Mutations in a minibinder directed at a Streptomyces peptidase inhibitor family I36 protein

The target was a peptidase inhibitor family I36 protein from Streptomyces, possibly a single domain of it.

Target sequence: ALVAAALGLVMLQDAPSAEAAQGYERCPIGHACFFSERDGQGEMCGWYDDEEDWQKGIIVCDWGRDSAPRSAVNNGYQGDPLDDVQYYRGAAYEEPLGCLQSNEARNLSPVAVRSLKWLPDC

Starting binder sequence: MSEEIRRKKERIDRLSREMGRIRRKLYELKKSKGPDPEEIRILEEEMKILKEENAKTFKKVYLNQ

All structures and binding effects described here were computed, and none was measured.

Step 1. Arg24→Ala/Leu63→Glu was disfavored by the calculation relative to the starting design. In the binder's first helix, Arg24 had rested against the target's Pro81, while Leu63, in its terminal loop, had only grazed the target's Met44, Cys45, Ile59 and Val60. The mutant could not be placed on the target with confidence. Lost packing or a charge near nonpolar residues might have been responsible, but the mutations could not be separated.

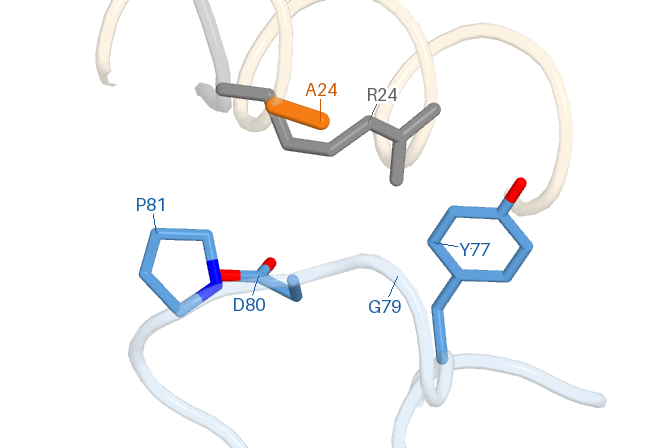
Arg24→Ala near the target's Tyr77, Gly79, Asp80 and Pro81, with the old side chain in gray, the new one in orange and target residues in blue. These views use one predicted model apiece and draw its polar contacts as dashes; a bond that most other predictions lack is treated as absent in the text.

Step 2. Glu45→Lys left predicted binding essentially unchanged, and the starting design remained the running best. This position in the binder's second helix made no lasting contact with the target in either form, which probably explains why a charge reversal was tolerated.

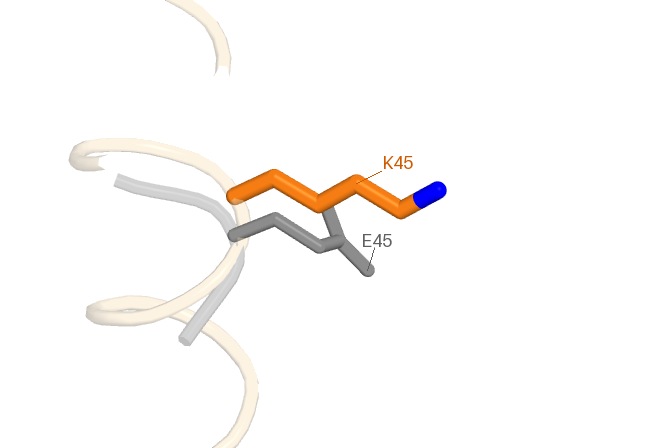
Glu45→Lys, with no target residue close enough to be drawn.

Step 3. Ser16→Asp/Leu63→Glu ranked far worse than the running best. Ser16, in the binder's first helix, had packed against the target's Ile29 and Tyr48, hydrogen bonding to the backbone of the former and, through its own backbone, to the latter. No reliable bound arrangement emerged for the mutant. A carboxylate may be costly in so enclosed a site, although Leu63→Glu, shared with step 1, could also have contributed.

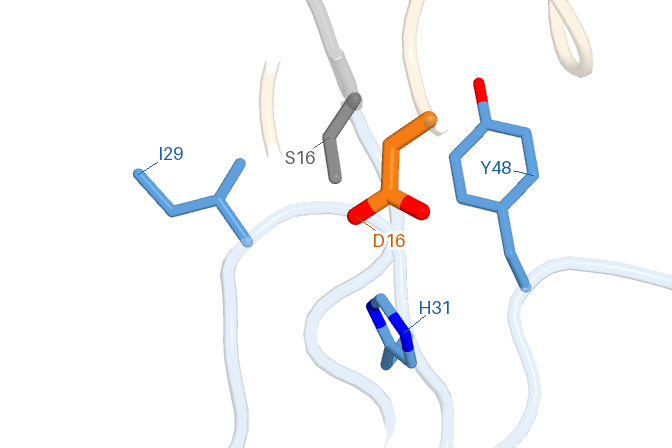
Ser16→Asp beside the target's Ile29, His31 and Tyr48.

Step 4. Gly20→His greatly improved predicted binding and became the running best. The glycine, in the binder's first helix, had offered only a backbone hydrogen bond to the target's Tyr48. Histidine instead packed against the target's Tyr77 and hydrogen bonded to its Asp80, suggesting that a polar ring suited this adjoining aromatic and acidic surface. Nearby, the target's Tyr48 lost its contacts with binder Ser16 but gained a hydrogen bond from binder Arg23.

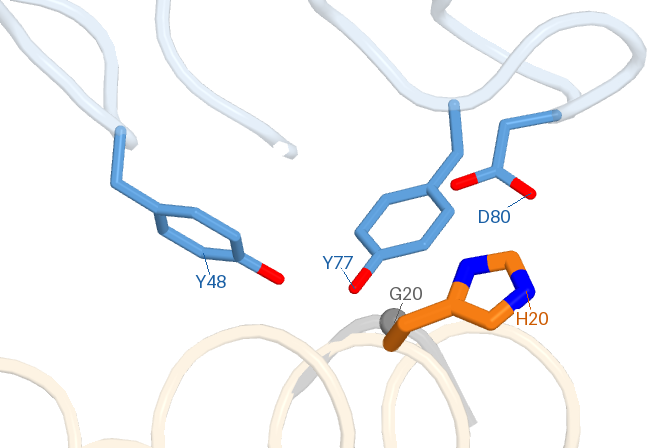
Gly20→His among the target's Tyr48, Tyr77 and Asp80.

Step 5. Arg24→Ser scored about level with the running best and was not retained. The binder's arginine had by now only skimmed the target's Gly79, Asp80 and Pro81, and serine just reached Pro81. Small rearrangements included binder Arg23 settling against that proline. A long basic side chain therefore seemed dispensable at position 24, at least with His20 present.

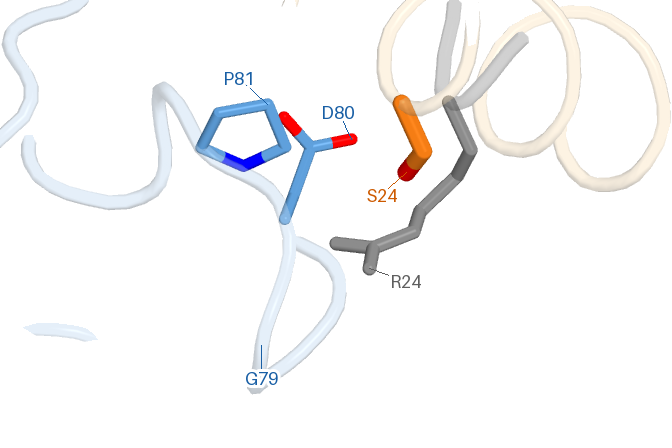
Arg24→Ser near the target's Gly79, Asp80 and Pro81.

Step 6. Tyr62→Gln made no appreciable difference to predicted binding and was set aside. Late in the binder's second helix, the tyrosine had lain against the target's Pro28 and Met44, whereas glutamine hydrogen bonded to the Met44 backbone. Binder Lys59 lost its contacts with the target's Ile58 and Ile59, while binder Lys9 and Asp13 gained contacts around the target's Arg26, Pro28 and Ile29. These shifts may have offset one another.

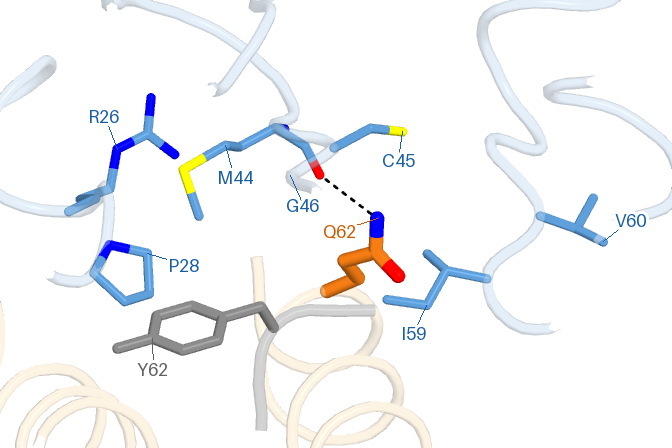
Tyr62→Gln with the target's Arg26, Pro28, Met44, Cys45, Gly46, Ile59 and Val60.

Step 7. With Leu63→Asn, predicted binding was reduced, so the leucine stayed. In the running best, this binder loop residue packed against the target's Cys45, but asparagine only brushed Met44, Ile59 and Val60. The patch is largely nonpolar and plausibly prefers a hydrophobic partner, an interpretation also consistent with the two disfavored designs that contained Leu63→Glu.

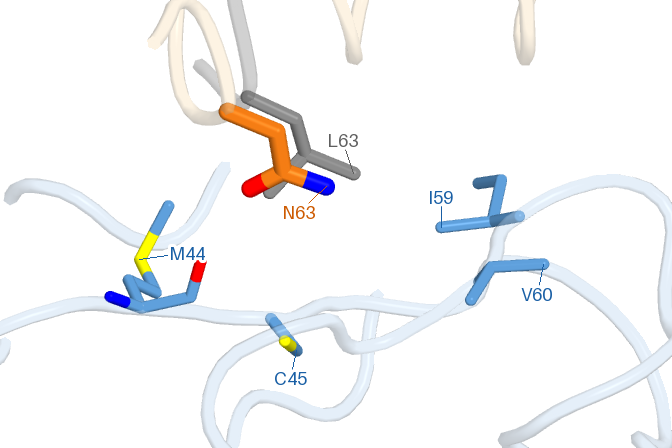
Leu63→Asn near the target's Met44, Cys45, Ile59 and Val60.

Step 8. Gln65→Phe scored below the running best and was discarded. The binder's terminal glutamine had hydrogen bonded to the backbone of the target's Val60. Phenylalanine, whose side chain cannot form such a bond, found no stable contact in its place, so the likely cost was the loss of a polar attachment at the end of the chain.

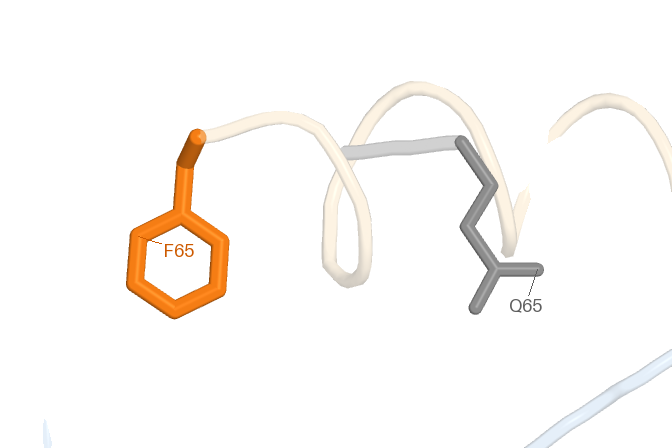
Gln65→Phe, with the old binder overlaid on the new pose and no target residue near enough to be drawn.

Step 9. Ser16→Ala ranked about the same as the running best, which was kept. Alanine preserved the binder's packing against the target's Ile29, but the serine's hydrogen bonds to the Ile29 backbone and to Tyr77 disappeared, as did that between binder Arg23 and the target's Tyr48. The small size of residue 16 thus appeared to matter more than its hydroxyl group.

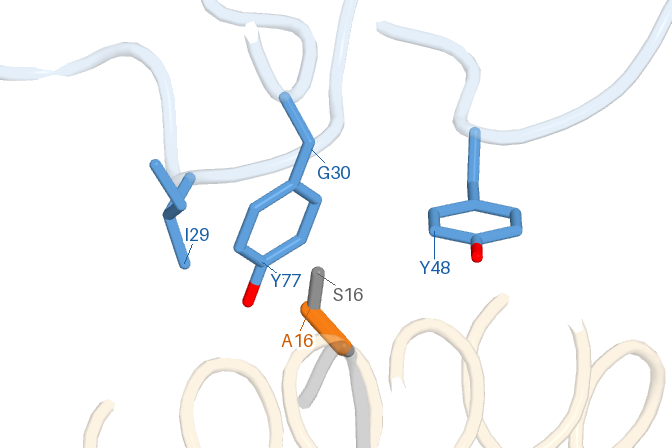
Ser16→Ala beside the target's Ile29, Gly30, Tyr48 and Tyr77.

Step 10. Tyr27→Arg was expected to hurt binding and was not carried forward. Both side chains, projecting from the binder's first helix, packed against the target's Pro81, so the contacts alone did not explain the difference. Aromatic rings often stack well on proline, however, and a flexible, charged arginine may have been a poorer substitute.

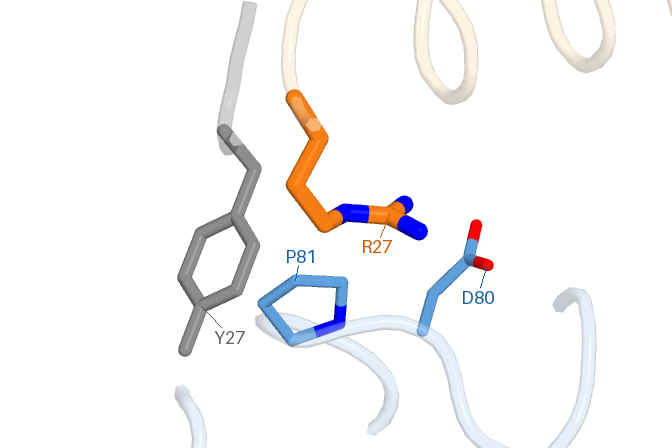
Tyr27→Arg next to the target's Asp80 and Pro81.

Step 11. Under Met19→Leu/Met47→Ile, predicted binding was effectively unchanged, and both methionines were kept. Leucine in the binder's first helix maintained the packing against the target's Tyr48, while isoleucine in the second helix lost the methionine's marginal contact with that ring. Gains and losses elsewhere, including loss of the salt bridge from binder Arg23 to the target's Asp80, had no evident net effect. An aliphatic residue of similar size seemed adequate at position 19.

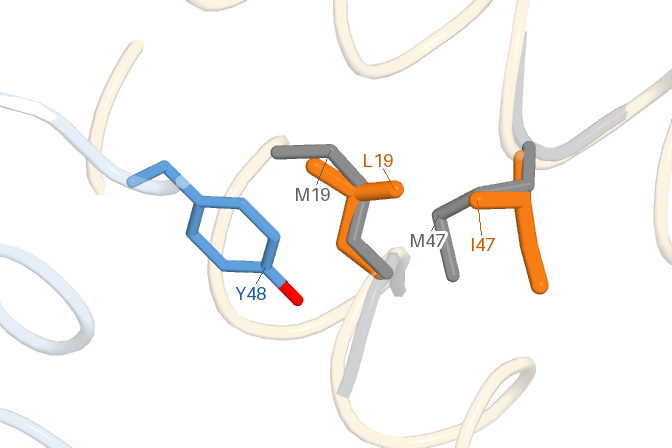
Met19→Leu/Met47→Ile around the target's Tyr48.

Step 12. The calculation neither favored nor disfavored Tyr62→Val, and the running best stood. Valine lost the binder's packing against the target's Pro28 and Met44 and made no steady contact of its own. Much as in step 6, binder Lys9 and Asp13 engaged the target's Arg26 and Ile29 while binder Lys59 disengaged. Together, these substitutions suggested that the tyrosine was replaceable despite its place in the interface.

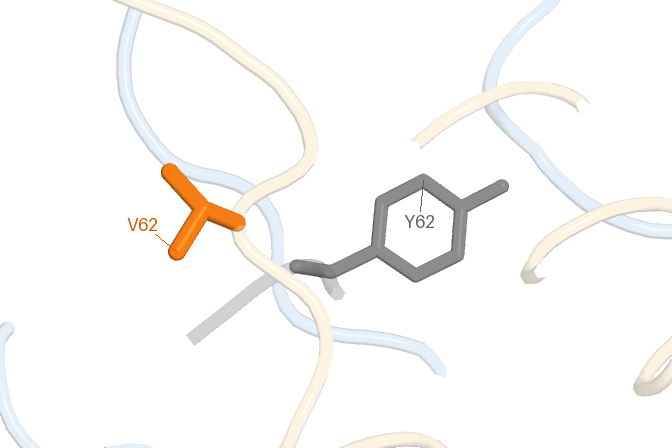
Tyr62→Val, with the old binder overlaid on the new pose and no target residue near enough to be drawn.

Step 13. Lys31→Arg/Lys51→His ranked better, and both mutations entered the running best. Binder residue 31, in the first helix, had no steady target contact before or after. In the second helix, Lys51 had formed a salt bridge with the target's Asp49, whereas histidine packed against the target's Ile58. Binder Arg23 took over the bridge to Asp49, giving up its bridge to Asp80, and binder His20 gained a backbone hydrogen bond to the target's Tyr48. Added packing with Asp49 still paired was a plausible explanation, but neither mutation was tested alone.

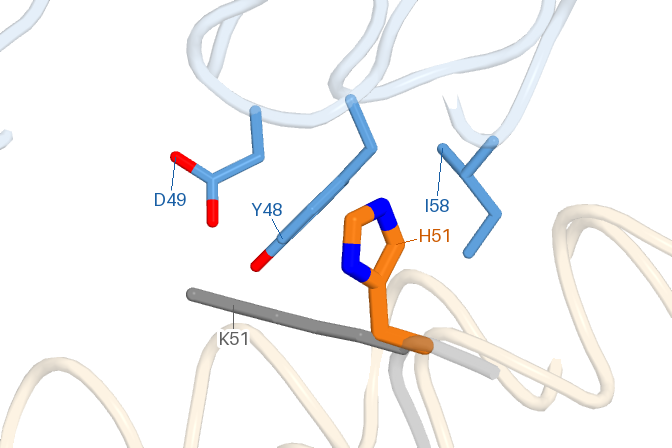
Lys51→His near the target's Tyr48, Asp49 and Ile58.

Step 14. Arg21→Gln was disfavored by the calculation and was not adopted. Neither residue at this position in the binder's first helix made a persistent contact with the target, and the contacts offered no explanation for the decline.

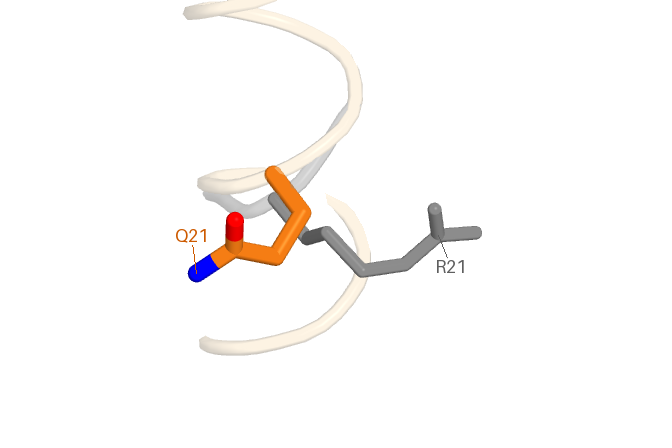
Arg21→Gln, with no target residue within drawing range.

Step 15. Met19→Phe sharply reduced predicted binding, leaving the running best as it was. The phenylalanine kept the packing against the target's Tyr48 and also reached its Asp49. Along the same binder helix, however, Ile12 lost the target's Pro28, and Ser16 lost its packing on Ile29 and its backbone hydrogen bond to Tyr77. Since leucine had been tolerated, the larger, rigid ring probably shifted the helix, a cost that new contacts from binder Arg17 and His20 did not repay.

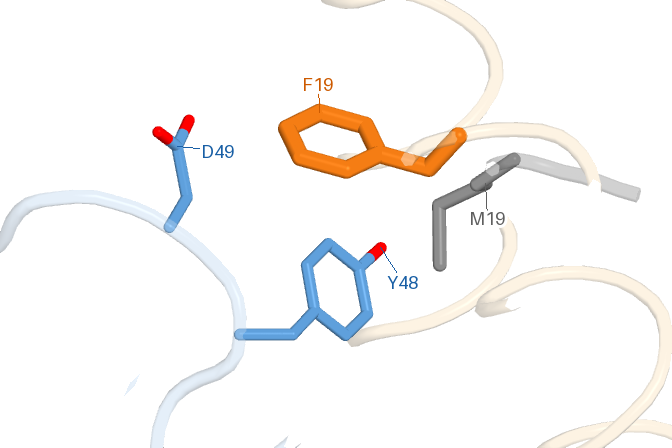
Met19→Phe against the target's Tyr48 and Asp49.

Step 16. Met47→Phe was expected to help binding and became the new running best. The methionine in the binder's second helix had lacked a steady partner, but phenylalanine packed against the target's Tyr48. Binder Ser16 also regained its contacts with Tyr48, although its side chain lost a hydrogen bond to the target's Tyr77 and binder Arg23 ceased packing on Tyr48. The ring apparently bridged a gap that methionine, and isoleucine in step 11, had left open.

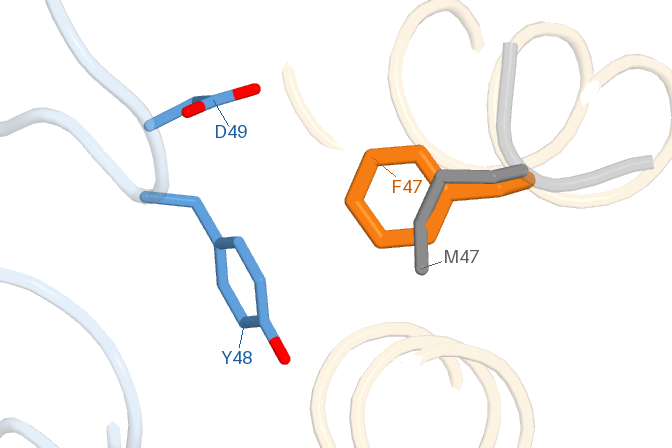
Met47→Phe near the target's Tyr48 and Asp49.

Step 17. Arg21→Gln, now made in the design carrying Phe47, scored about the same as the running best and was not kept. Binder position 21 again had no steady target contact, though binder Arg23 resumed packing on the target's Tyr48. The penalty seen in step 14 may therefore have depended on the background or reflected variability in the prediction.

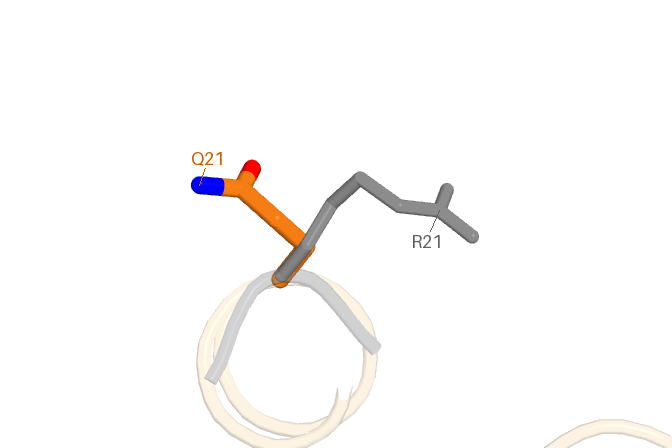
Arg21→Gln in the binder carrying Phe47, with no target residue close enough to be drawn.

Step 18. Ser16→Val scored far below the running best and was dropped. Valine packed against the target's Ile29, Tyr48 and Tyr77 but made none of the serine's hydrogen bonds. Binder Ile12, Arg17 and Tyr62 also lost contacts with the target's Pro28, Tyr77 and Arg26, respectively, although some packing appeared elsewhere. Because alanine had been tolerated without a hydroxyl, the likelier cause was a branched side chain crowding the site.

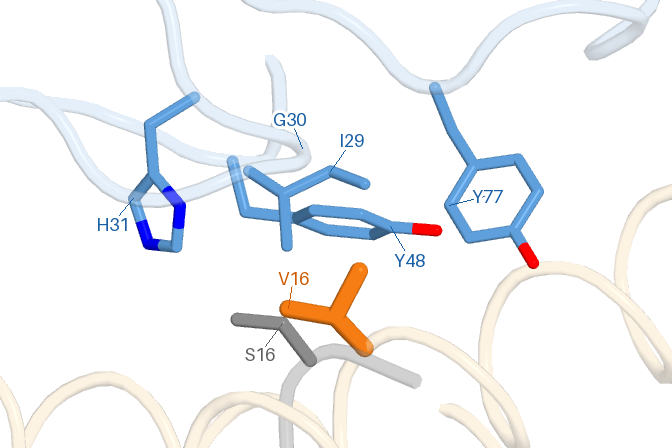
Ser16→Val among the target's Ile29, Gly30, His31, Tyr48 and Tyr77.

Step 19. Ile49→Glu had no clear effect on predicted binding and was not retained. Neither side chain at this position in the binder's second helix engaged the target steadily, so the added charge presumably had little to act on.

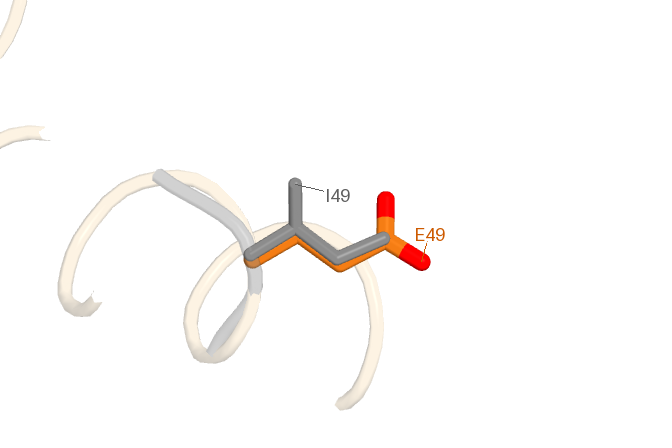
Ile49→Glu, with no target residue near enough to be drawn.

The best design overall was that of step 16, carrying Gly20→His/Lys31→Arg/Met47→Phe/Lys51→His. It ranked far better than the starting design, and its interface was predicted with confidence.

Final binder sequence: MSEEIRRKKERIDRLSREMHRIRRKLYELKRSKGPDPEEIRILEEEFKILHEENAKTFKKVYLNQ

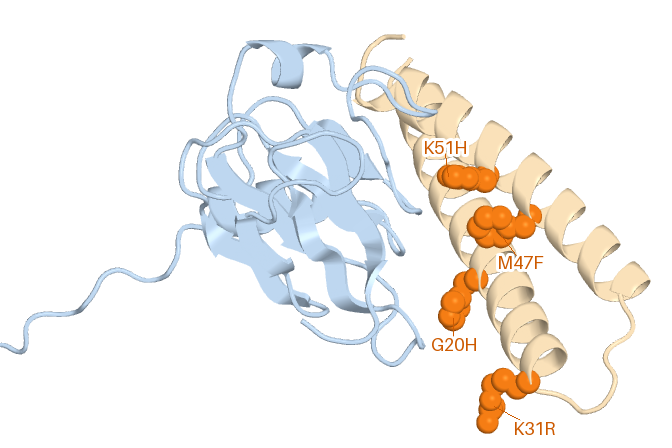
The final complex, with the target in pale blue, the binder in pale orange and side chains that differ from the start as orange spheres.

The predictions favored a binder whose first helix lay close against the target's Ile29, Tyr48, Tyr77 and Asp80. This called for a small residue, serine or alanine, at binder position 16, methionine or leucine at 19, and histidine at 20, where it could pack on Tyr77 and hydrogen bond to Asp80. Aromatic rings were preferred at binder position 47, against the target's Tyr48, and at 27, against its Pro81. His51 beside the target's Ile58, with Arg23 paired to the target's Asp49, was part of a favored design, though its separate contribution was unknown. Toward the binder's end, the calculation preferred hydrophobic leucine at 63 and hydrogen-bonding glutamine at 65.

Binder Ile12, Asn54, Ala55 and Phe58 also contacted the target in both the starting and final models, with Phe58 spanning the target's Pro28, His31, Met44 and Gly46, but these positions were never varied. Binder positions 24, 45, 49 and 62 tolerated the single substitutions tried. The predictions argued most strongly against added bulk where the first helix fitted closely, namely valine at 16 and phenylalanine at 19. They also disfavored arginine at 27, asparagine at 63 and phenylalanine at 65, and cast doubt on acidic residues at 16 and 63, which were tested only in combination with another mutation.